A nanobody against ribosomal protein L7AE

The nanobody covers a patch of helix, strand and loop on the large-subunit ribosomal protein L7AE from Eubacteriales, where nonpolar side chains lie among charged ones. All structures and binding outcomes here are computed predictions, not measurements.

Target sequence: MSENRIYSFIGLARKAGKVAAGDCAVESAIKRGKAACVILSEDASPNTEKKYLGICGAKGIPIIRFGARQRLGEILGKEMYSVIAVTDMGFASRIEEMIQDESNHDKLR

Starting binder: QVQLVESGGGLVQAGGSLRLSCAASGFTRVIDIMYWYRQAPGKEREWVAAISSKGDTTEYADSVKGRFTISRDNAKNTVYLQMNSLKPEDTAVYYCYVFFGKQYWGQGTQVTVSA

Structure prediction before any mutation:
């Protein structure tokens, strides 16, 4: 599954010290100017989505919608994560590119 | 080729209305979150509004709440900004913005609100 590549790459970003995971850690990364993007799970609650739409909009931080809370938790060492911050633009850009590539493969079917 | 093209800007009297559009083309999938930003002369670019892919979650900067409405038409891959009760301080170049592997900005459309 091509999505497994994306989850694995997020895990790599974490091992490189470039991920803040969970609501508190993400807000802290945003406040410190460290967040290059925020990944919001596709099954995040409406309240969580609305919160980060505002915070990230005001700070000029892009949001990437990807994944399921449970799968992000598994990769990052917890039960669930609905929001994470990637603190390096190179990793952030690559993750979105991988998501684009996944969408193209789906269209060819 | 990915492209964002804004339109609908112009000169309007205070209290008037304008509707901005941003047509997105060349994207390989439906764009998730679409944004409006603006930049007045001599000021930093500031966020105005954002809308989710489904169009059911929106957020606005405090300075425009109640006056501006963001909406989208996914069939046309277009985002709109309805601007009502315009004030001279709304004068700026308005940009649409998406993050899709990298940052994409439109060319901007000028909105000028005269007293």
């Amino acid at each position: 599954m091509s999505e497994n590549r994306i989850y694995s790459f997020i895990g790599l970003a974490r091992k490189a010290g470039k991920v803040a995971a969970g609501d508190c850690a993400v807000e802290s990364a945003i406040k410190r100017g460290k967040a290059a993007c925020v990944i919001l799970s596709e099954d995040a609650s409406p309240n969580t989505e609305k919160k980060y739409l505002g915070i990230c909009g005001a700070k000029g931080i892009p949001i990437i919608r990807f994944g399921a809370r449970q799968r992000l938790g598994e990769i990052l060492g917890k039960e669930m994560y609905s929001v994470i911050a990637v603190t390096d633009m190179g990793f952030a850009s690559r993750i979105e590119e991988m998501i684009q590539d996944e969408s193209n493969h789906d269209k060819l079917r | 080729q990915v492209q964002l093209v804004e339109s609908g800007g112009g000169l309007v009297q205070a209290g008037g209305s304008l509707r901005l559009s941003c047509a997105a083309s060349g994207f390989t999938r439906v764009i998730d979150i679409m944004y409006w930003y603006r930049q007045a002369p001599g000021k930093e670019r500031e966020w105005v509004a954002a809308i989710s892919s489904k169009g059911d979650t929106t957020e606005y900067a405090d300075s425009v709440k109640g006056r501006f409405t963001i909406s989208r038409d996914n069939a046309k891959n277009t985002v709109y900004l309805q601007m009502n009760s315009l004030k001279p301080e709304d004068t700026a170049v308005y940009y649409c913005y998406v993050f899709f592997g990298k940052q994409y900005w439109g060319q901007g459309t000028q909105v000028t609100v005269s007293a």

Numbering runs sequentially along each chain and follows no antibody scheme. Every swap is made in the binder, and each step is compared with the parent sequence, the best design so far. Swaps carry forward only where stated.

1. Problem: In CDR2, Thr58 hydrogen-bonds through its backbone to target Lys50. Glu59 forms a salt bridge with that lysine and rests against target Leu53 and Gly54. Is swapping threonine 58 to serine and glutamate 59 to glycine positive, negative or null for predicted affinity? Solution: Negative, most likely. Both new residues only graze the helix, and losing the two links to Lys50 is a plausible cause.

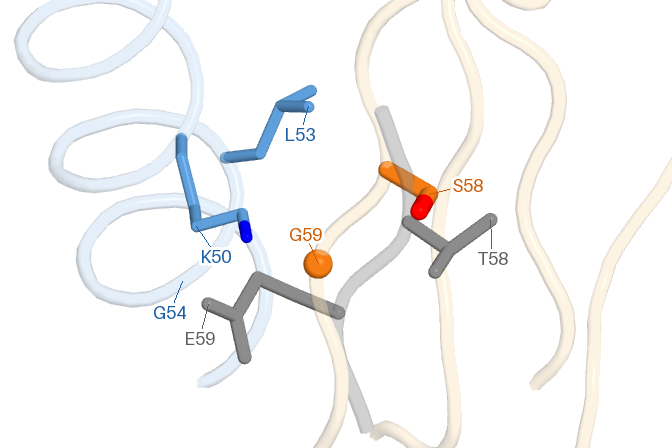
Threonine 58 to serine and glutamate 59 to glycine near target Lys50 and Leu53, with old side chains gray, new ones orange and target residues blue. In every panel, a dashed line is a polar contact in that particular model; the discussion ignores those that don't recur across predictions.

2. Problem: Phe99 in CDR3 lies against target Pro62, Ile64 and Glu96. Would phenylalanine 99 to histidine be a step backward? Solution: No, a predicted step forward, and it joins the parent sequence. His99 gives up Ile64, keeps the other two contacts and hydrogen-bonds to Glu96. A polar ring probably suits this acidic neighbor better.

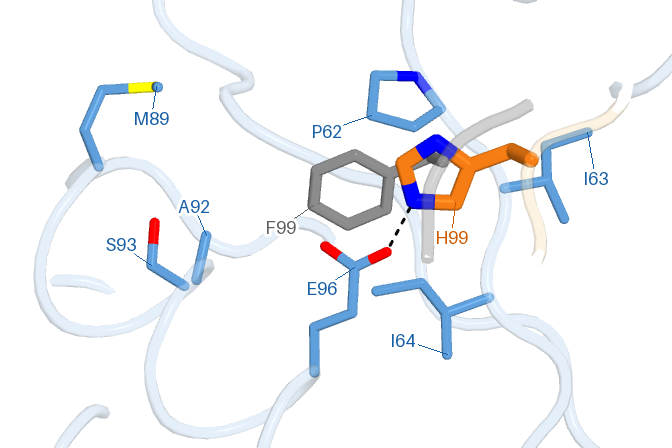
Phenylalanine 99 to histidine near target Pro62, Ile64 and Glu96.

3. Problem: Gly101 in CDR3 brushes target Glu96 and Gln100. Does glycine 101 to serine tend to improve or spoil binding? Solution: It seems to do neither in the prediction. Ser101 hydrogen-bonds to Glu96 through its backbone, so the side chain may add little.

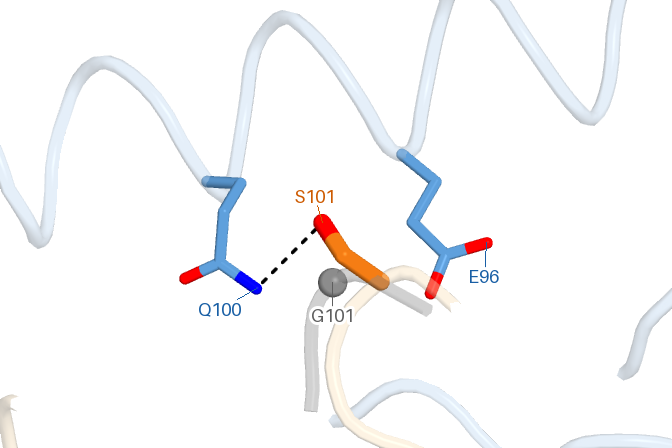
Glycine 101 to serine near target Glu96 and Gln100.

4. Problem: Ile33 in CDR1 sits against target Leu53 and Ile63, while His99 meets target Pro62 and Glu96. What is the verdict on isoleucine 33 to methionine with histidine 99 to asparagine? Solution: Unfavorable, with much weaker predicted binding. Met33 keeps both partners, but Asn99 retains only Pro62. The lost Glu96 bond, a poorer fit of flexible methionine, or both could be responsible.

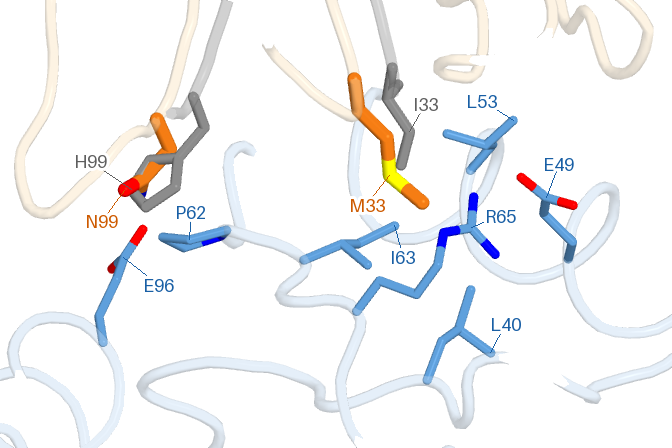
Isoleucine 33 to methionine and histidine 99 to asparagine near target Leu53, Pro62, Ile63 and Glu96.

5. Problem: Phe100 in CDR3 just reaches target Gln100. Is phenylalanine 100 to tyrosine better, worse or a tie? Solution: A predicted tie. Tyr100 only skims target Glu96 and Gln100, and its hydroxyl apparently finds no firm partner.

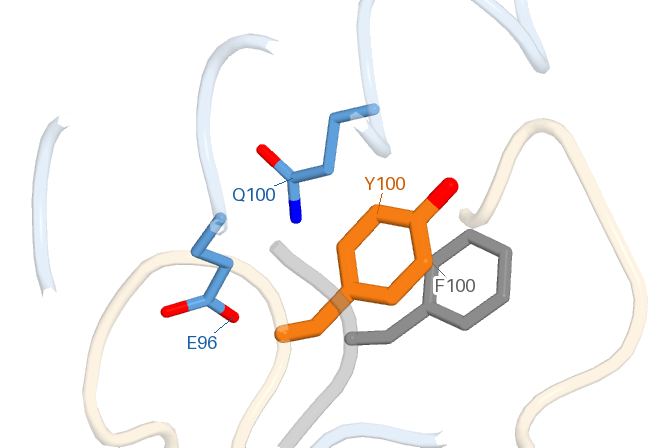
Phenylalanine 100 to tyrosine near target Glu96 and Gln100.

6. Problem: Arg29 in CDR1 leans on target Ser103, and Phe100 grazes target Gln100. With arginine 29 to phenylalanine and phenylalanine 100 to aspartate, would the binder hold more firmly? Solution: No, it is predicted to hold less firmly. Both new residues brush target Lys107, and Asp100 also brushes Gln100. Elsewhere, binder Asp32 loses its salt bridge to target Arg65, which may explain the decline.

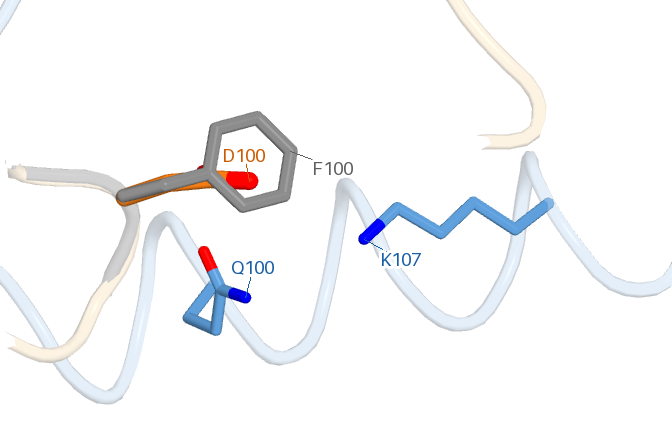
Phenylalanine 100 to aspartate near target Gln100 and Lys107.

7. Problem: In CDR2, Lys54 hydrogen-bonds to the backbone of target Ala44 and touches Glu49 and the like-charged Arg65. Binder Thr57 hydrogen-bonds to target Glu49 and contacts Lys50 and Leu53. How does lysine 54 to glycine with threonine 57 to isoleucine rate for predicted affinity? Solution: Null, most likely. Gly54 makes no lasting contact, while Ile57 spreads over target Pro46, Glu49, Lys50 and Leu53. Added packing and reduced repulsion may offset the lost hydrogen bonds.

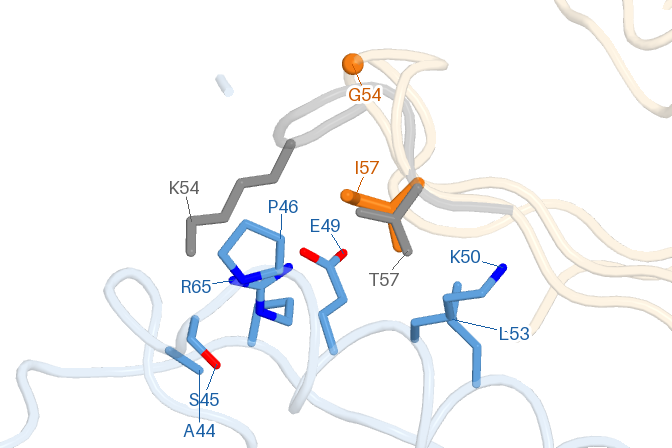
Lysine 54 to glycine and threonine 57 to isoleucine near target Ala44, Pro46, Glu49 and Arg65.

8. Problem: In CDR1, Thr28 lightly touches target Lys107, and Tyr35 skims target Gly57 and Ile63. Would threonine 28 to alanine with tyrosine 35 to serine set the binder back? Solution: No, the prediction is more like standing still. Neither new residue keeps a steady contact, and binder Ala50 loses its packing against target Leu53. The two old side chains appear to contribute little.

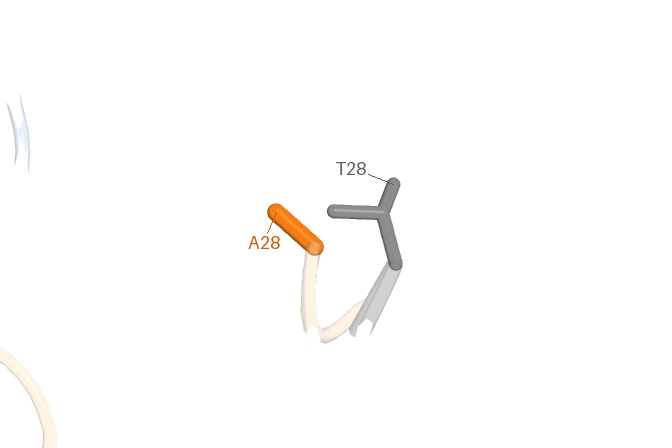
Threonine 28 to alanine, with the old binder laid onto the new pose and no target residue close enough to draw.

9. Problem: Arg29 touches target Ser103, and Thr57 sits against target Glu49, Lys50 and Leu53. Does arginine 29 to leucine with threonine 57 to tryptophan improve or spoil binding? Solution: It is predicted to spoil it badly. The binder cannot be placed reliably, so its new contacts are unknown. Tryptophan may be too bulky against the helix, though its effect is not isolated.

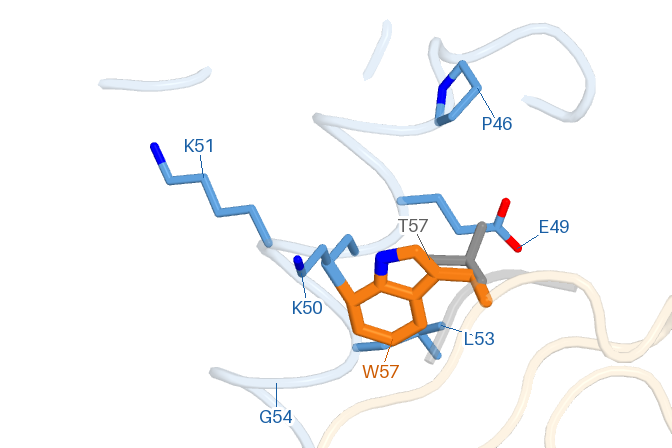
Threonine 57 to tryptophan near target Glu49, Lys50 and Leu53.

10. Problem: Ser52 and Thr57 in CDR2 both hydrogen-bond to target Glu49. What is the verdict on serine 52 to aspartate with threonine 57 to serine? Solution: Unfavorable, with weaker modelled binding. Both still touch Glu49, but neither bonds to it, and Ser57 loses target Lys50 and Leu53. These losses and repulsion between Asp52 and Glu49 probably outweigh a new contact from binder Glu59 to Leu53.

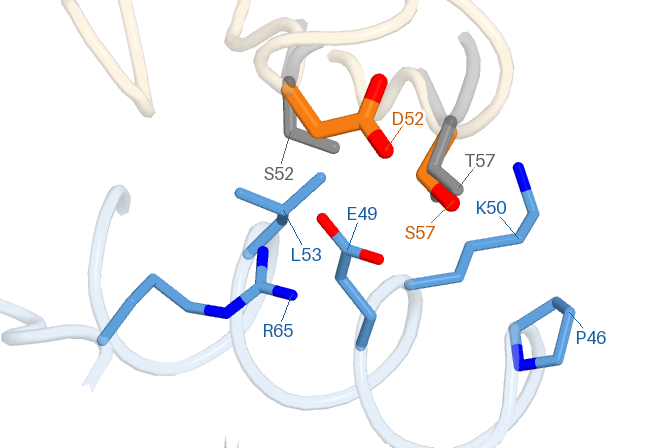
Serine 52 to aspartate and threonine 57 to serine near target Glu49, Lys50 and Leu53.

11. Problem: Asp32 in CDR1 forms a salt bridge with target Arg65 near the like-charged Glu49, and His99 bonds to target Glu96. Is aspartate 32 to lysine with histidine 99 to methionine better, worse or a tie? Solution: Far worse, as computed. Lys32 has no stable partner, and Met99 touches target Pro62 and Glu96 without a hydrogen bond. Binder Ile33 now reaches Arg65, but that apparently cannot replace two polar links.

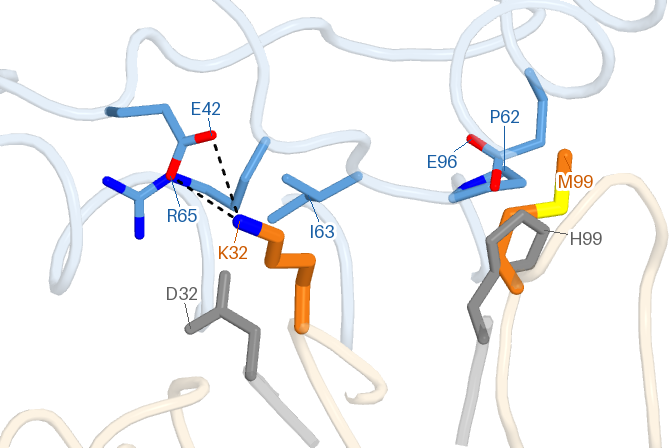
Aspartate 32 to lysine and histidine 99 to methionine near target Pro62, Arg65 and Glu96.

12. Problem: Gly55 in CDR2 has no regular target contact, and Phe100 grazes target Gln100. Would glycine 55 to arginine with phenylalanine 100 to aspartate give a firmer hold? Solution: Yes, a firmer hold is predicted, and both enter the parent sequence. Arg55 lies on target Pro46 and forms a salt bridge with Glu49, while Asp100 hydrogen-bonds to Gln100. Binder Thr28 gains a backbone bond to target Lys107, and binder Asp32 loses packing against target Arg65. Asp100 also appears in the unfavorable step 6, which suggests that Arg55 helps, though no variant isolates it.

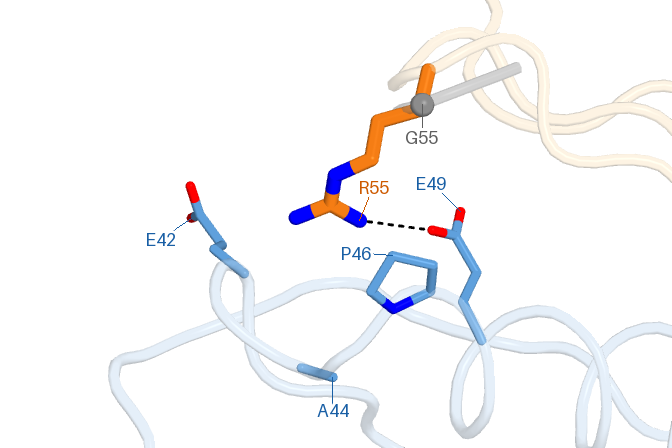
Glycine 55 to arginine near target Pro46 and Glu49.

13. Problem: Ala50 in CDR2 rests on target Leu53. Is alanine 50 to isoleucine positive, negative or null for predicted affinity? Solution: Strongly negative, most likely. Ile50 still meets Leu53, and binder Thr28 gains a hydrogen bond to target Asn104, so the contacts do not explain the drop. There may be too little room for a branched side chain.

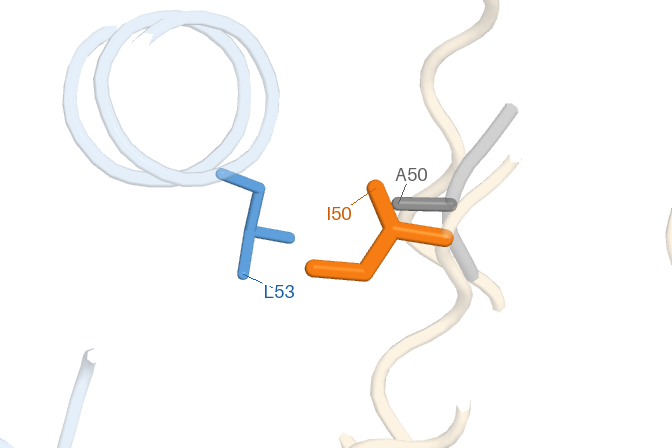
Alanine 50 to isoleucine near target Leu53.

14. Problem: Lys54 now forms a salt bridge with target Glu42 and touches Arg65. Would lysine 54 to arginine be a step backward? Solution: No, predicted binding stays about level. Arg54 keeps both interactions and adds packing on Glu42 and a bond to its backbone. Its charge sits close to Arg65, perhaps cancelling the gain.

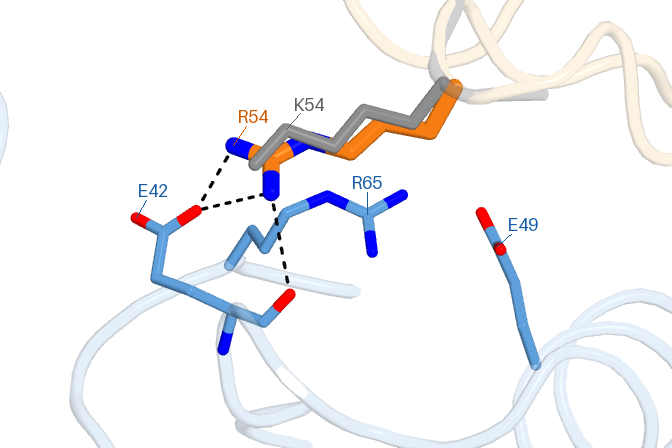
Lysine 54 to arginine near target Glu42 and Arg65.

15. Problem: Ser52 hydrogen-bonds to target Glu49. Does serine 52 to arginine tend to improve or spoil binding? Solution: It is expected to spoil it severely. Arg52 forms salt bridges with target Glu42 and Glu49 but presses against the positive Arg65, and binder Thr28 loses its bond to target Lys107. Crowding and repulsion may cost more than the bridges return.

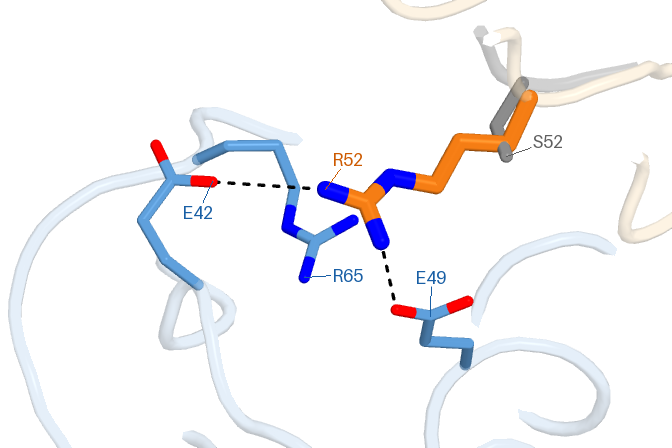
Serine 52 to arginine near target Glu42, Glu49 and Arg65.

16. Problem: Arg29 now touches target Gln100 and hydrogen-bonds to Asn104, while the backbone of binder Thr58 bonds to target Lys50. What is the verdict on arginine 29 to phenylalanine with threonine 58 to alanine? Solution: Favorable, with stronger predicted binding, and both join the parent sequence. Ala58 keeps the backbone bond, Phe29 has no settled contact, and binder Thr28 loses its bond to target Lys107. These contacts do not account for the gain.

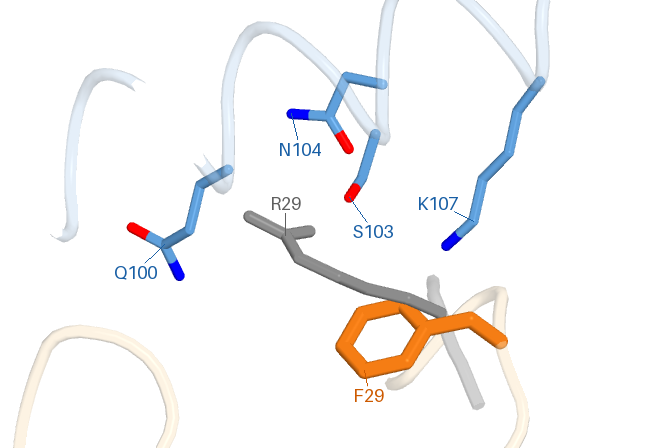
Arginine 29 to phenylalanine near target Gln100, Asn104 and Lys107.

17. Problem: Thr28 in CDR1 now has no steady partner on the target. Would threonine 28 to tryptophan make the binder hold more firmly? Solution: No, less firmly in the prediction. Trp28 lies against target Lys107, but binder Thr57 loses its hydrogen bond to target Glu49. The large ring may shift the binder's seating.

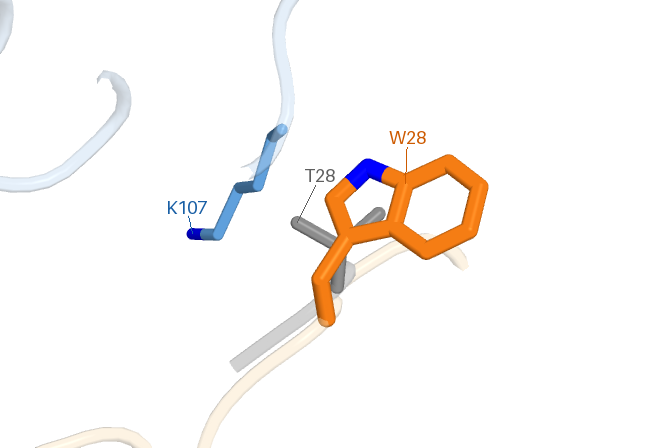
Threonine 28 to tryptophan near target Lys107.

The best design carries arginine 29 to phenylalanine, glycine 55 to arginine, threonine 58 to alanine, phenylalanine 99 to histidine and phenylalanine 100 to aspartate. It is predicted to bind far better than the start, with a confidently modelled interface.

Final binder: QVQLVESGGGLVQAGGSLRLSCAASGFTFVIDIMYWYRQAPGKEREWVAAISSKRDTAEYADSVKGRFTISRDNAKNTVYLQMNSLKPEDTAVYYCYVHDGKQYWGQGTQVTVSA

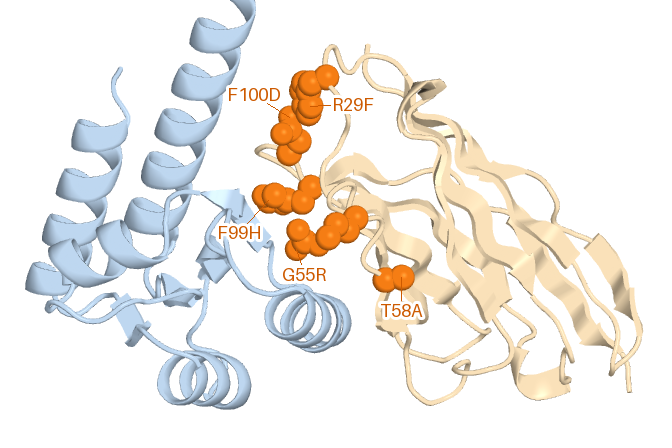
The final complex, with the target pale blue, the binder pale orange and side chains that differ from the start as orange spheres.

The predictions favor a close nonpolar fit at the center, with binder Ile33 against target Leu53 and Ile63, and a small Ala50 against Leu53. Framework Tyr37 and Trp47 meet the helix around target Gly57, though neither is varied here.

Around this center, the favored design pairs polar groups. Target Glu49 takes hydrogen bonds from the compact Ser52 and Thr57 and a salt bridge from Arg55. Target Arg65 and Lys50 pair with the binder's acidic Asp32 and Glu59, and Lys50 also bonds to the backbone at binder position 58. Target Glu96 and Gln100 bond to binder His99 and Asp100, and histidine is the only gain shown by a single swap.

Binder positions 35, 54 and 101 appear tolerant of the swaps tried. The predictions disfavor extra bulk at 28, 50 and 52. With less certainty, because the swaps come in pairs, they also disfavor tryptophan at 57, an acid facing target Glu49, and removing the acids at binder positions 32 and 59.